The starting design was a 112-residue nanobody against the eukaryotic 60S ribosomal protein L9. All structures and binding effects described here were predicted by computer, and none was measured in the laboratory. Residues are numbered sequentially along each chain, not by an antibody scheme.

Target sequence: MIVGVTKGFEYKMRFVYAHFPINVTMANKGTRVEIRNFLGEKIVRVVECDPGVTVTRTVEVKDEIVLVGNDINCVSRTAALIQQICAVKRKDIRKFLDGIYVSAKGNVVKS

Starting nanobody: EVQLVESGGGLVQAGGSLRLSCVASGIIDSDTALAWYRQPPGNERDWVATIIRSLPMYADSVKGRFTVSRDNAKNTLYLQMNSLEPEDTATYYCWDNPRNIWGQGTLVTVSS

Here is the predicted structure of the unmutated complex.
């Protein structure tokens, strides 16, 4: 049995902001991601993780979340949704770097 | 409670085309991420495509053949499937991501 040799895939994402710190919270045991204060907006941005993906907040690294799952496609797609839900609605989004971006990709090392 | 209903499935020969629809009973705005998944017989549900705002994303296996789109005035998500292959045979489901709501599915069968 190879279950447990490789615990899964891991994407780390960092929050980038100039003025308004991005607030990220998780619900439903890490399967629902809620993003607040993006560019100071009151709207809550919600992403439901793909099946098998969970998100946690890094304890020692500020402004970072970690996505973990057994299927790299599910993990990468959840990361893409988080990144895209923070896209600026204004026409010239090149001027706004605020968002949540993938900073590292890897495998989960044994628990 | 919002419900999603898929339609447009059926039997089609390889190389053919189908257009699937997913109608929501509630309002779908442009910021709602909507997706298509499919479940081949006896297999797990696989991602097909997602659209958020006007930005589509596709699984590699369908890129170039399938087009996802939305009509927010009709609360409808579409999947245009061209150049269908037998491997595309599956029940197709739509997913409202922020609400975590799935439709009941529509069967697509592609014969050789």
């Amino acid at each position: 049995m190879i279950v447990g040799v490789t615990k899964g895939f891991e994407y780390k994402m960092r929050f980038v902001y100039a003025h308004f710190p991005i607030n990220v919270t998780m619900a439903n045991k890490g399967t629902r991601v809620e993003i607040r204060n993006f560019l100071g907006e009151k709207i809550v941005r919600v992403v439901e993780c793909d099946p098998g993906v969970t998100v946690t907040r890094t304890v020692e690294v500020k402004d970072e979340i970690v996505l973990v799952g057994n299927d790299i496609n599910c993990v990468s797609r959840t990361a893409a949704l988080i990144q895209q839900i923070c896209a600026v609605k204004r026409k010239d989004i090149r001027k706004f770097l605020d968002g949540i971006y993938v900073s590292a990709k890897g495998n989960v090392v044994k628990s | 409670e919002v419900q999603l209903v898929e339609s447009g499935g059926g039997l089609v020969q390889a190389g053919g085309s189908l257009r699937l629809s997913c109608v929501a009973s509630g309002i779908i705005d442009s910021d709602t991420a909507l997706a298509w998944y499919r479940q081949p017989p006896g297999n797990e549900r696989d991602w097909v495509a997602t659209i958020i705002r006007s930005l589509p994303m596709y699984a590699d296996s369908v890129k170039g053949r399938f087009t996802v789109s939305r009509d927010n005035a009709k609360n409808t998500l579409y999947l245009q499937m061209n150049s269908l292959e037998p491997e595309d045979t599956a029940t197709y489901y739509c997913w409202d991501n922020p609400r975590n709501i799935w439709g009941q599915g529509t069967l697509v069968t592609v014969s050789s």

The nanobody sat across a helix and a strand of the target. On the helix side, CDR2 residue Ile52 packed against target Gln84 and Ile85, Leu55 against Gln84, and framework Trp47 against Arg77. Binder Arg53 hydrogen-bonded to the backbone of target Gln84, Ile85 and Ala87, but lay near the like-charged Arg45. CDR1 residue Asp31 formed a salt bridge with target Lys89.

On the strand side, CDR3 residues Trp95, Asn97 and Asn100 gathered around target Glu48, with Asn97 also bonding to its backbone. Binder Pro98 rested on target Val46 and made a backbone hydrogen bond to Arg32. Each variant was built on, and compared with, the best design so far, called the template.

## Variant 1: M57E

M57E sharply decreased predicted affinity. Binder Met57, in CDR2, had only grazed target Ala80 and Leu81, and the glutamate variant could not be placed with confidence. A charge beside these nonpolar helix residues may have been costly to shield from water.

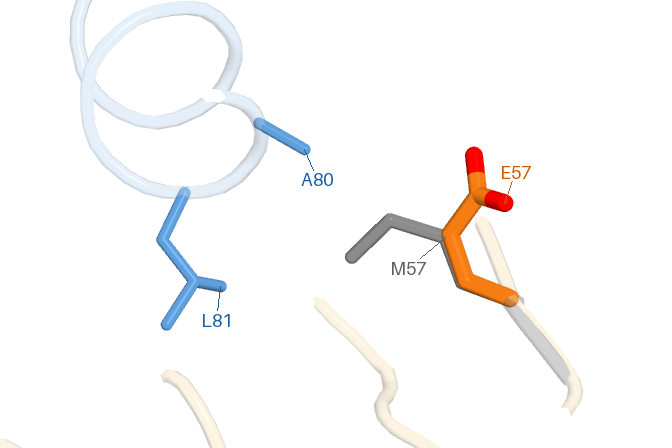
M57E overlaid on the template's pose near target Ala80 and Leu81, with the old side chain gray, the new one orange and target residues blue. The close-ups each come from a single predicted structure, whose polar contacts are dashed; the text goes by what most predictions agree on, which may be fewer bonds.

## Variant 2: W95E

Computed binding went down steeply with W95E. The binder's tryptophan had packed against target Glu48, and no reliable pose emerged without it. Glutamate removed a broad ring and probably brought a negative charge close to target Glu48 and Asp50.

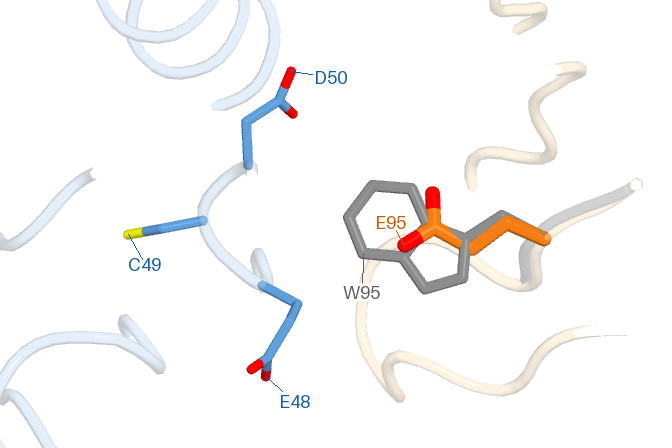
W95E overlaid on the template's pose, with target Glu48, Cys49 and Asp50.

## Variant 3: A33V

A33V was predicted to be highly damaging. Binder Ala33, in CDR1, had lightly brushed target Leu81, and with valine the binding mode became uncertain. That faint contact did not explain so large a loss from a small nonpolar change.

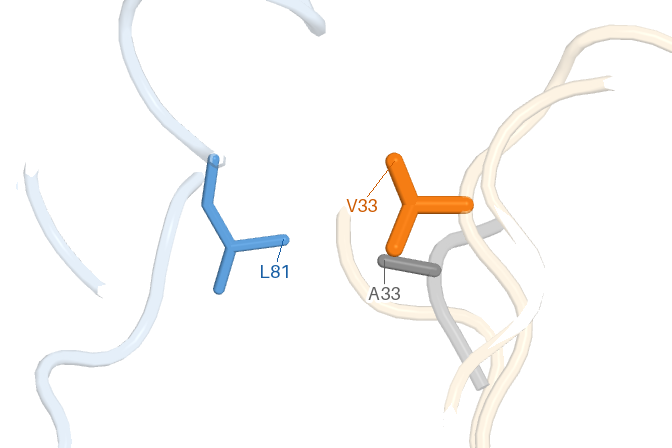
A33V beside target Leu81.

## Variant 4: R53E

R53E was predicted to impair binding, and it gave no dependable pose. Reversing the binder's charge might have eased repulsion from target Arg45. However, glutamate cannot donate hydrogen bonds to backbone carbonyls, as arginine probably did at target Gln84, Ile85 and Ala87.

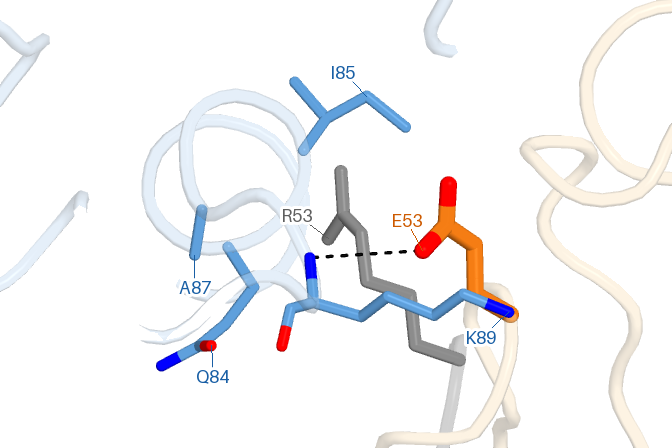
R53E with target Gln84, Ile85, Ala87 and Lys89.

## Variant 5: N97H

With N97H, predicted affinity fell a long way. Binder Asn97 had both packed on target Glu48 and bonded to its backbone, whereas the histidine variant had no well-defined placement. The bulkier ring may have been unable to reproduce the amide's fit against the strand.

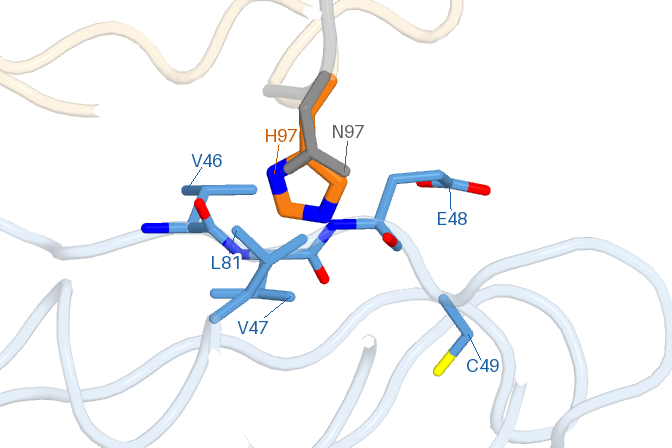
N97H overlaid on the template's pose, with target Val46 to Cys49 and Leu81.

## Variant 6: R53F/P98V

R53F/P98V greatly reduced computed binding and left the pose unresolved. Phenylalanine lacked the groups that had bonded binder Arg53 to the target backbone, while valine replaced the proline that lay on target Val46. Either mutation, or both, could have been responsible.

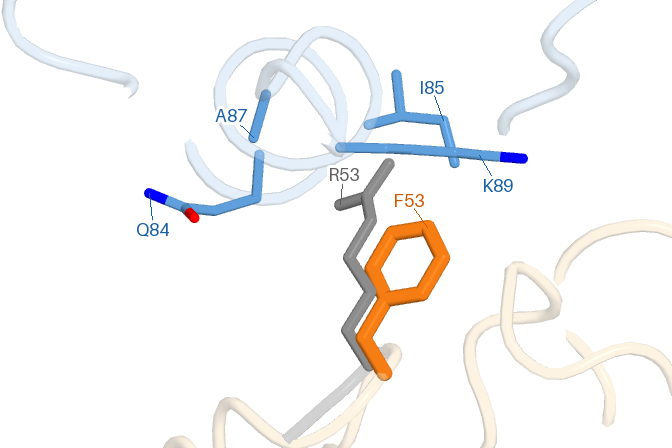
R53F overlaid on the template's pose, with target Gln84, Ile85, Ala87 and Lys89.

## Variant 7: R53E/W95Y

R53E/W95Y was predicted to impair binding severely, and no trustworthy complex was obtained. The binder again gave up the hydrogen-bonding groups of Arg53, and now also had a smaller ring to offer target Glu48. The loss exceeded that of R53E alone, suggesting that tyrosine was a poor substitute for Trp95, at least in this pairing.

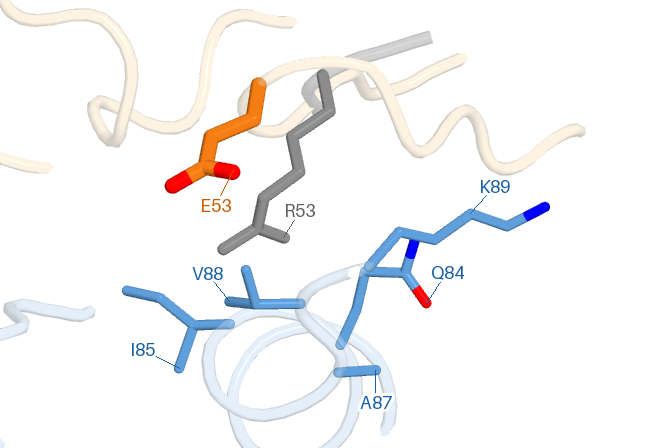
R53E with target Gln84, Ile85, Ala87, Val88 and Lys89.

## Variant 8: R53Y

R53Y increased predicted affinity. Of arginine's backbone hydrogen bonds, the binder's tyrosine retained the one to target Ile85, and it packed against Ile85 and Val88. Binder Ala33 also settled against target Leu81. Tyrosine probably suited the site because it removed the positive charge near target Arg45 while supplying both a hydrogen-bond donor and a packing surface. This variant became the template.

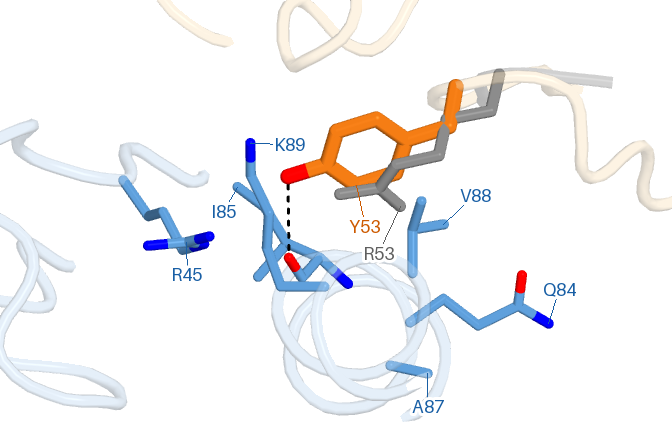
R53Y with target Arg45, Gln84, Ile85, Ala87, Val88 and Lys89.

## Variant 9: N100R

Computed binding dropped heavily with N100R. Binder Asn100 had lain against target Glu48, so arginine might have offered a salt bridge, yet no convincing pose was found. The long side chain may have fitted poorly among the CDR3 residues already surrounding that glutamate.

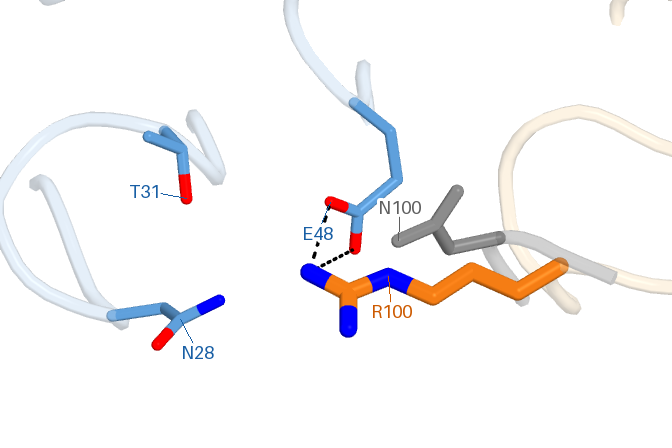
N100R with target Asn28, Thr31 and Glu48.

## Variant 10: I52V

I52V was predicted to improve binding. In the template, binder Ile52 packed on target Leu81 and Ile85; valine kept Leu81 and exchanged Ile85 for Gln84. Neighbouring Tyr53 gained a hydrogen bond to target Arg45, so the shorter side chain may have let CDR2 seat more favorably. The mutation was carried forward alongside R53Y.

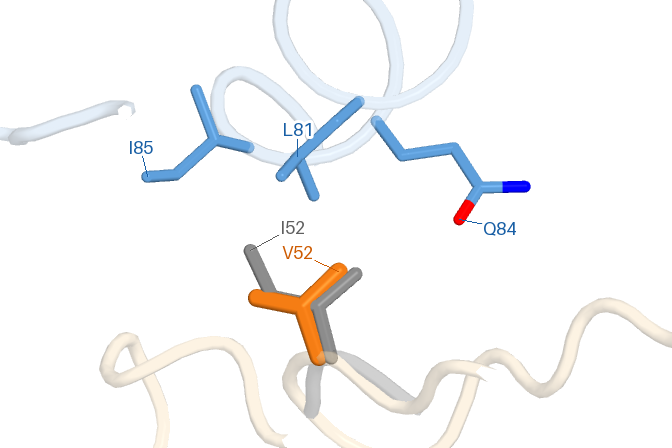
I52V with target Leu81, Gln84 and Ile85.

## Variant 11: P98L

P98L caused a large decrease in predicted affinity. Binder Pro98 had combined packing on target Val46 with a backbone hydrogen bond to Arg32, and the leucine variant could not be positioned reliably. Leucine is also nonpolar, so proline's compact shape or its restraint of the loop probably mattered.

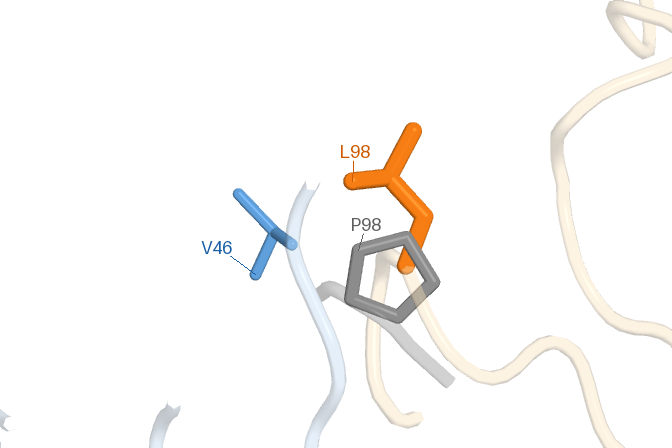
P98L beside target Val46.

## Variant 12: A33F/N100D

A33F/N100D was predicted to be very damaging, and its pose was uncertain. A large ring replaced the binder alanine that packed on target Leu81, and an acid replaced the asparagine beside target Glu48. Crowding and charge repulsion were both plausible, but their effects could not be separated.

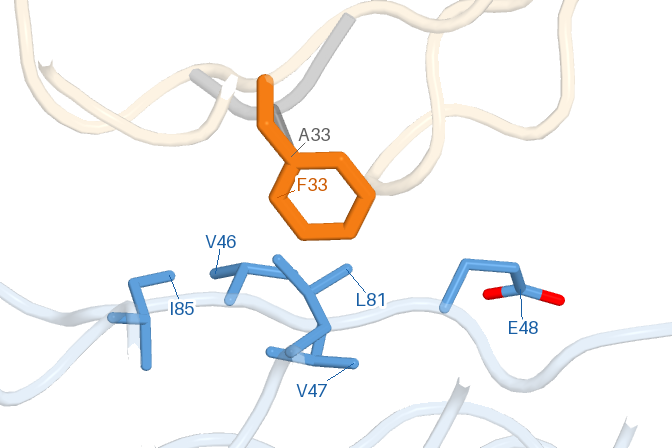
A33F overlaid on the template's pose, with target Val46, Val47, Glu48, Leu81 and Ile85.

## Variant 13: Y53D

Computed binding went down with Y53D. Binder Tyr53 had hydrogen-bonded to target Arg45 and the Ile85 backbone, and packed on Ile85 and Ala87. Aspartate merely rested against target Val88, while binder Val52 shifted from Leu81 and Gln84 to Ile85. As with R53E, an acid appeared unsuited to this position despite the nearby target arginine.

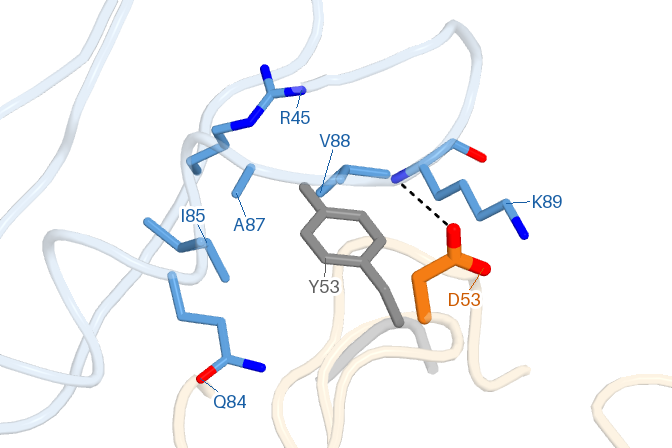
Y53D with target Arg45, Gln84, Ile85, Ala87, Val88 and Lys89.

## Variant 14: A33I/L55R

A33I/L55R was predicted to be advantageous. Binder Ile33 reached target Ile85 as well as Leu81, and Arg55 traded leucine's packing on target Gln84 for a hydrogen bond to its backbone. Binder Asn100 also gained a hydrogen bond to target Glu48. In exchange, binder Val52 lost contact with Leu81, Met57 with Gln84, and Tyr53 its bond to Arg45.

Wider nonpolar packing and the new hydrogen bonds may have outweighed those losses, though neither mutation was tested alone. Position 33 could evidently hold more than alanine in this setting, so size alone was unlikely to explain the A33V result. Both mutations joined the template.

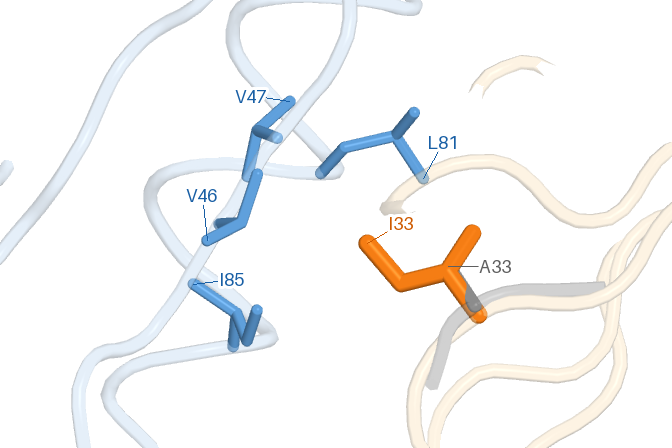
A33I with target Val46, Val47, Leu81 and Ile85.

## Variant 15: P98G

P98G decreased predicted affinity. The binder's glycine preserved the backbone hydrogen bond to target Arg32 but no longer packed on Val46. Binder Asp31 regained its salt bridge with target Lys89, which was apparently insufficient compensation. The lost packing and a more flexible loop were likely causes.

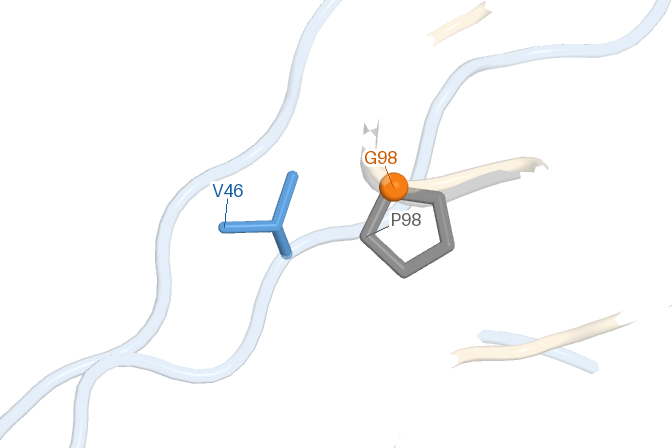
P98G beside target Val46.

## Variant 16: R55Q/P98L

Computed binding fell sharply with R55Q/P98L, which yielded no credible pose. The binder lost both the arginine bonded to the backbone of target Gln84 and the proline resting on Val46. P98L alone had been strongly damaging in an earlier template's predictions, so this result said little about glutamine at position 55.

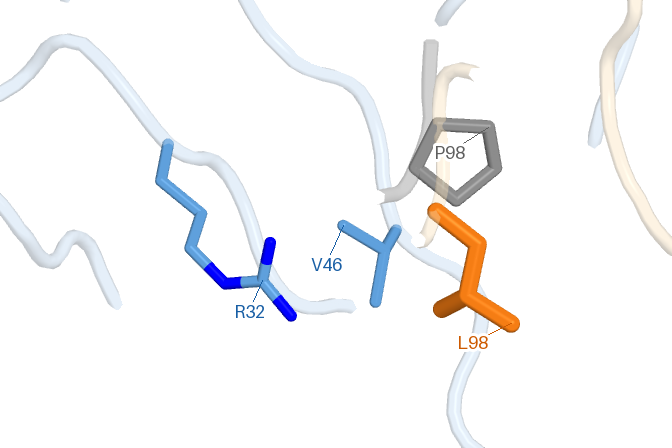
P98L with target Arg32 and Val46.

## The final design and what the target favored

The best design was variant 14, which carried A33I/I52V/R53Y/L55R. Its predicted binding was far better than that of the starting design, and its interface was modelled with confidence.

Final nanobody: EVQLVESGGGLVQAGGSLRLSCVASGIIDSDTILAWYRQPPGNERDWVATIVYSRPMYADSVKGRFTVSRDNAKNTLYLQMNSLEPEDTATYYCWDNPRNIWGQGTLVTVSS

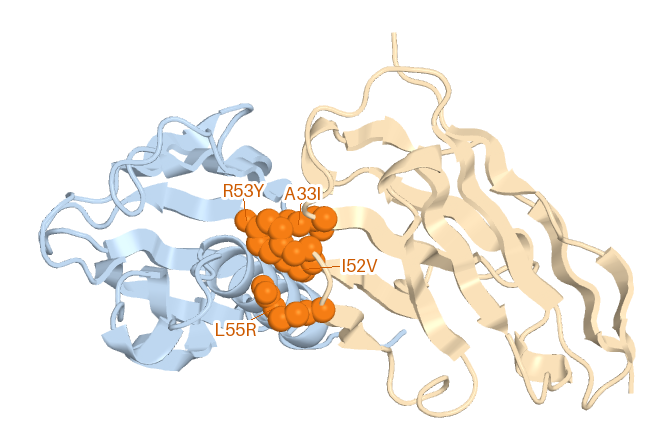
The final complex, with the target pale blue, the binder pale orange and the side chains that differ from the start as orange spheres.

Along the target helix, the predictions favored aliphatic packing combined with hydrogen bonds to the backbone. Binder Ile33 covered target Leu81 and Ile85, and the compact Val52 met Gln84. Tyr53 provided an uncharged ring and a bond to the Ile85 backbone, while Arg55 bonded to that of Gln84. Support for Ile33 and Arg55 applied only to the pair. In the framework, Trp47 packed on target Arg77 and Tyr37 hydrogen-bonded to Asp50, although neither was varied.

Along the strand, the predictions favored the original CDR3: a broad aromatic at 95, small neutral amides at 97 and 100 around target Glu48, and proline at 98 against Val46. They argued against acids at binder positions 53, 57 and 95, histidine at 97, arginine at 100, valine at 33 as a lone change, and any of the tested replacements for Pro98.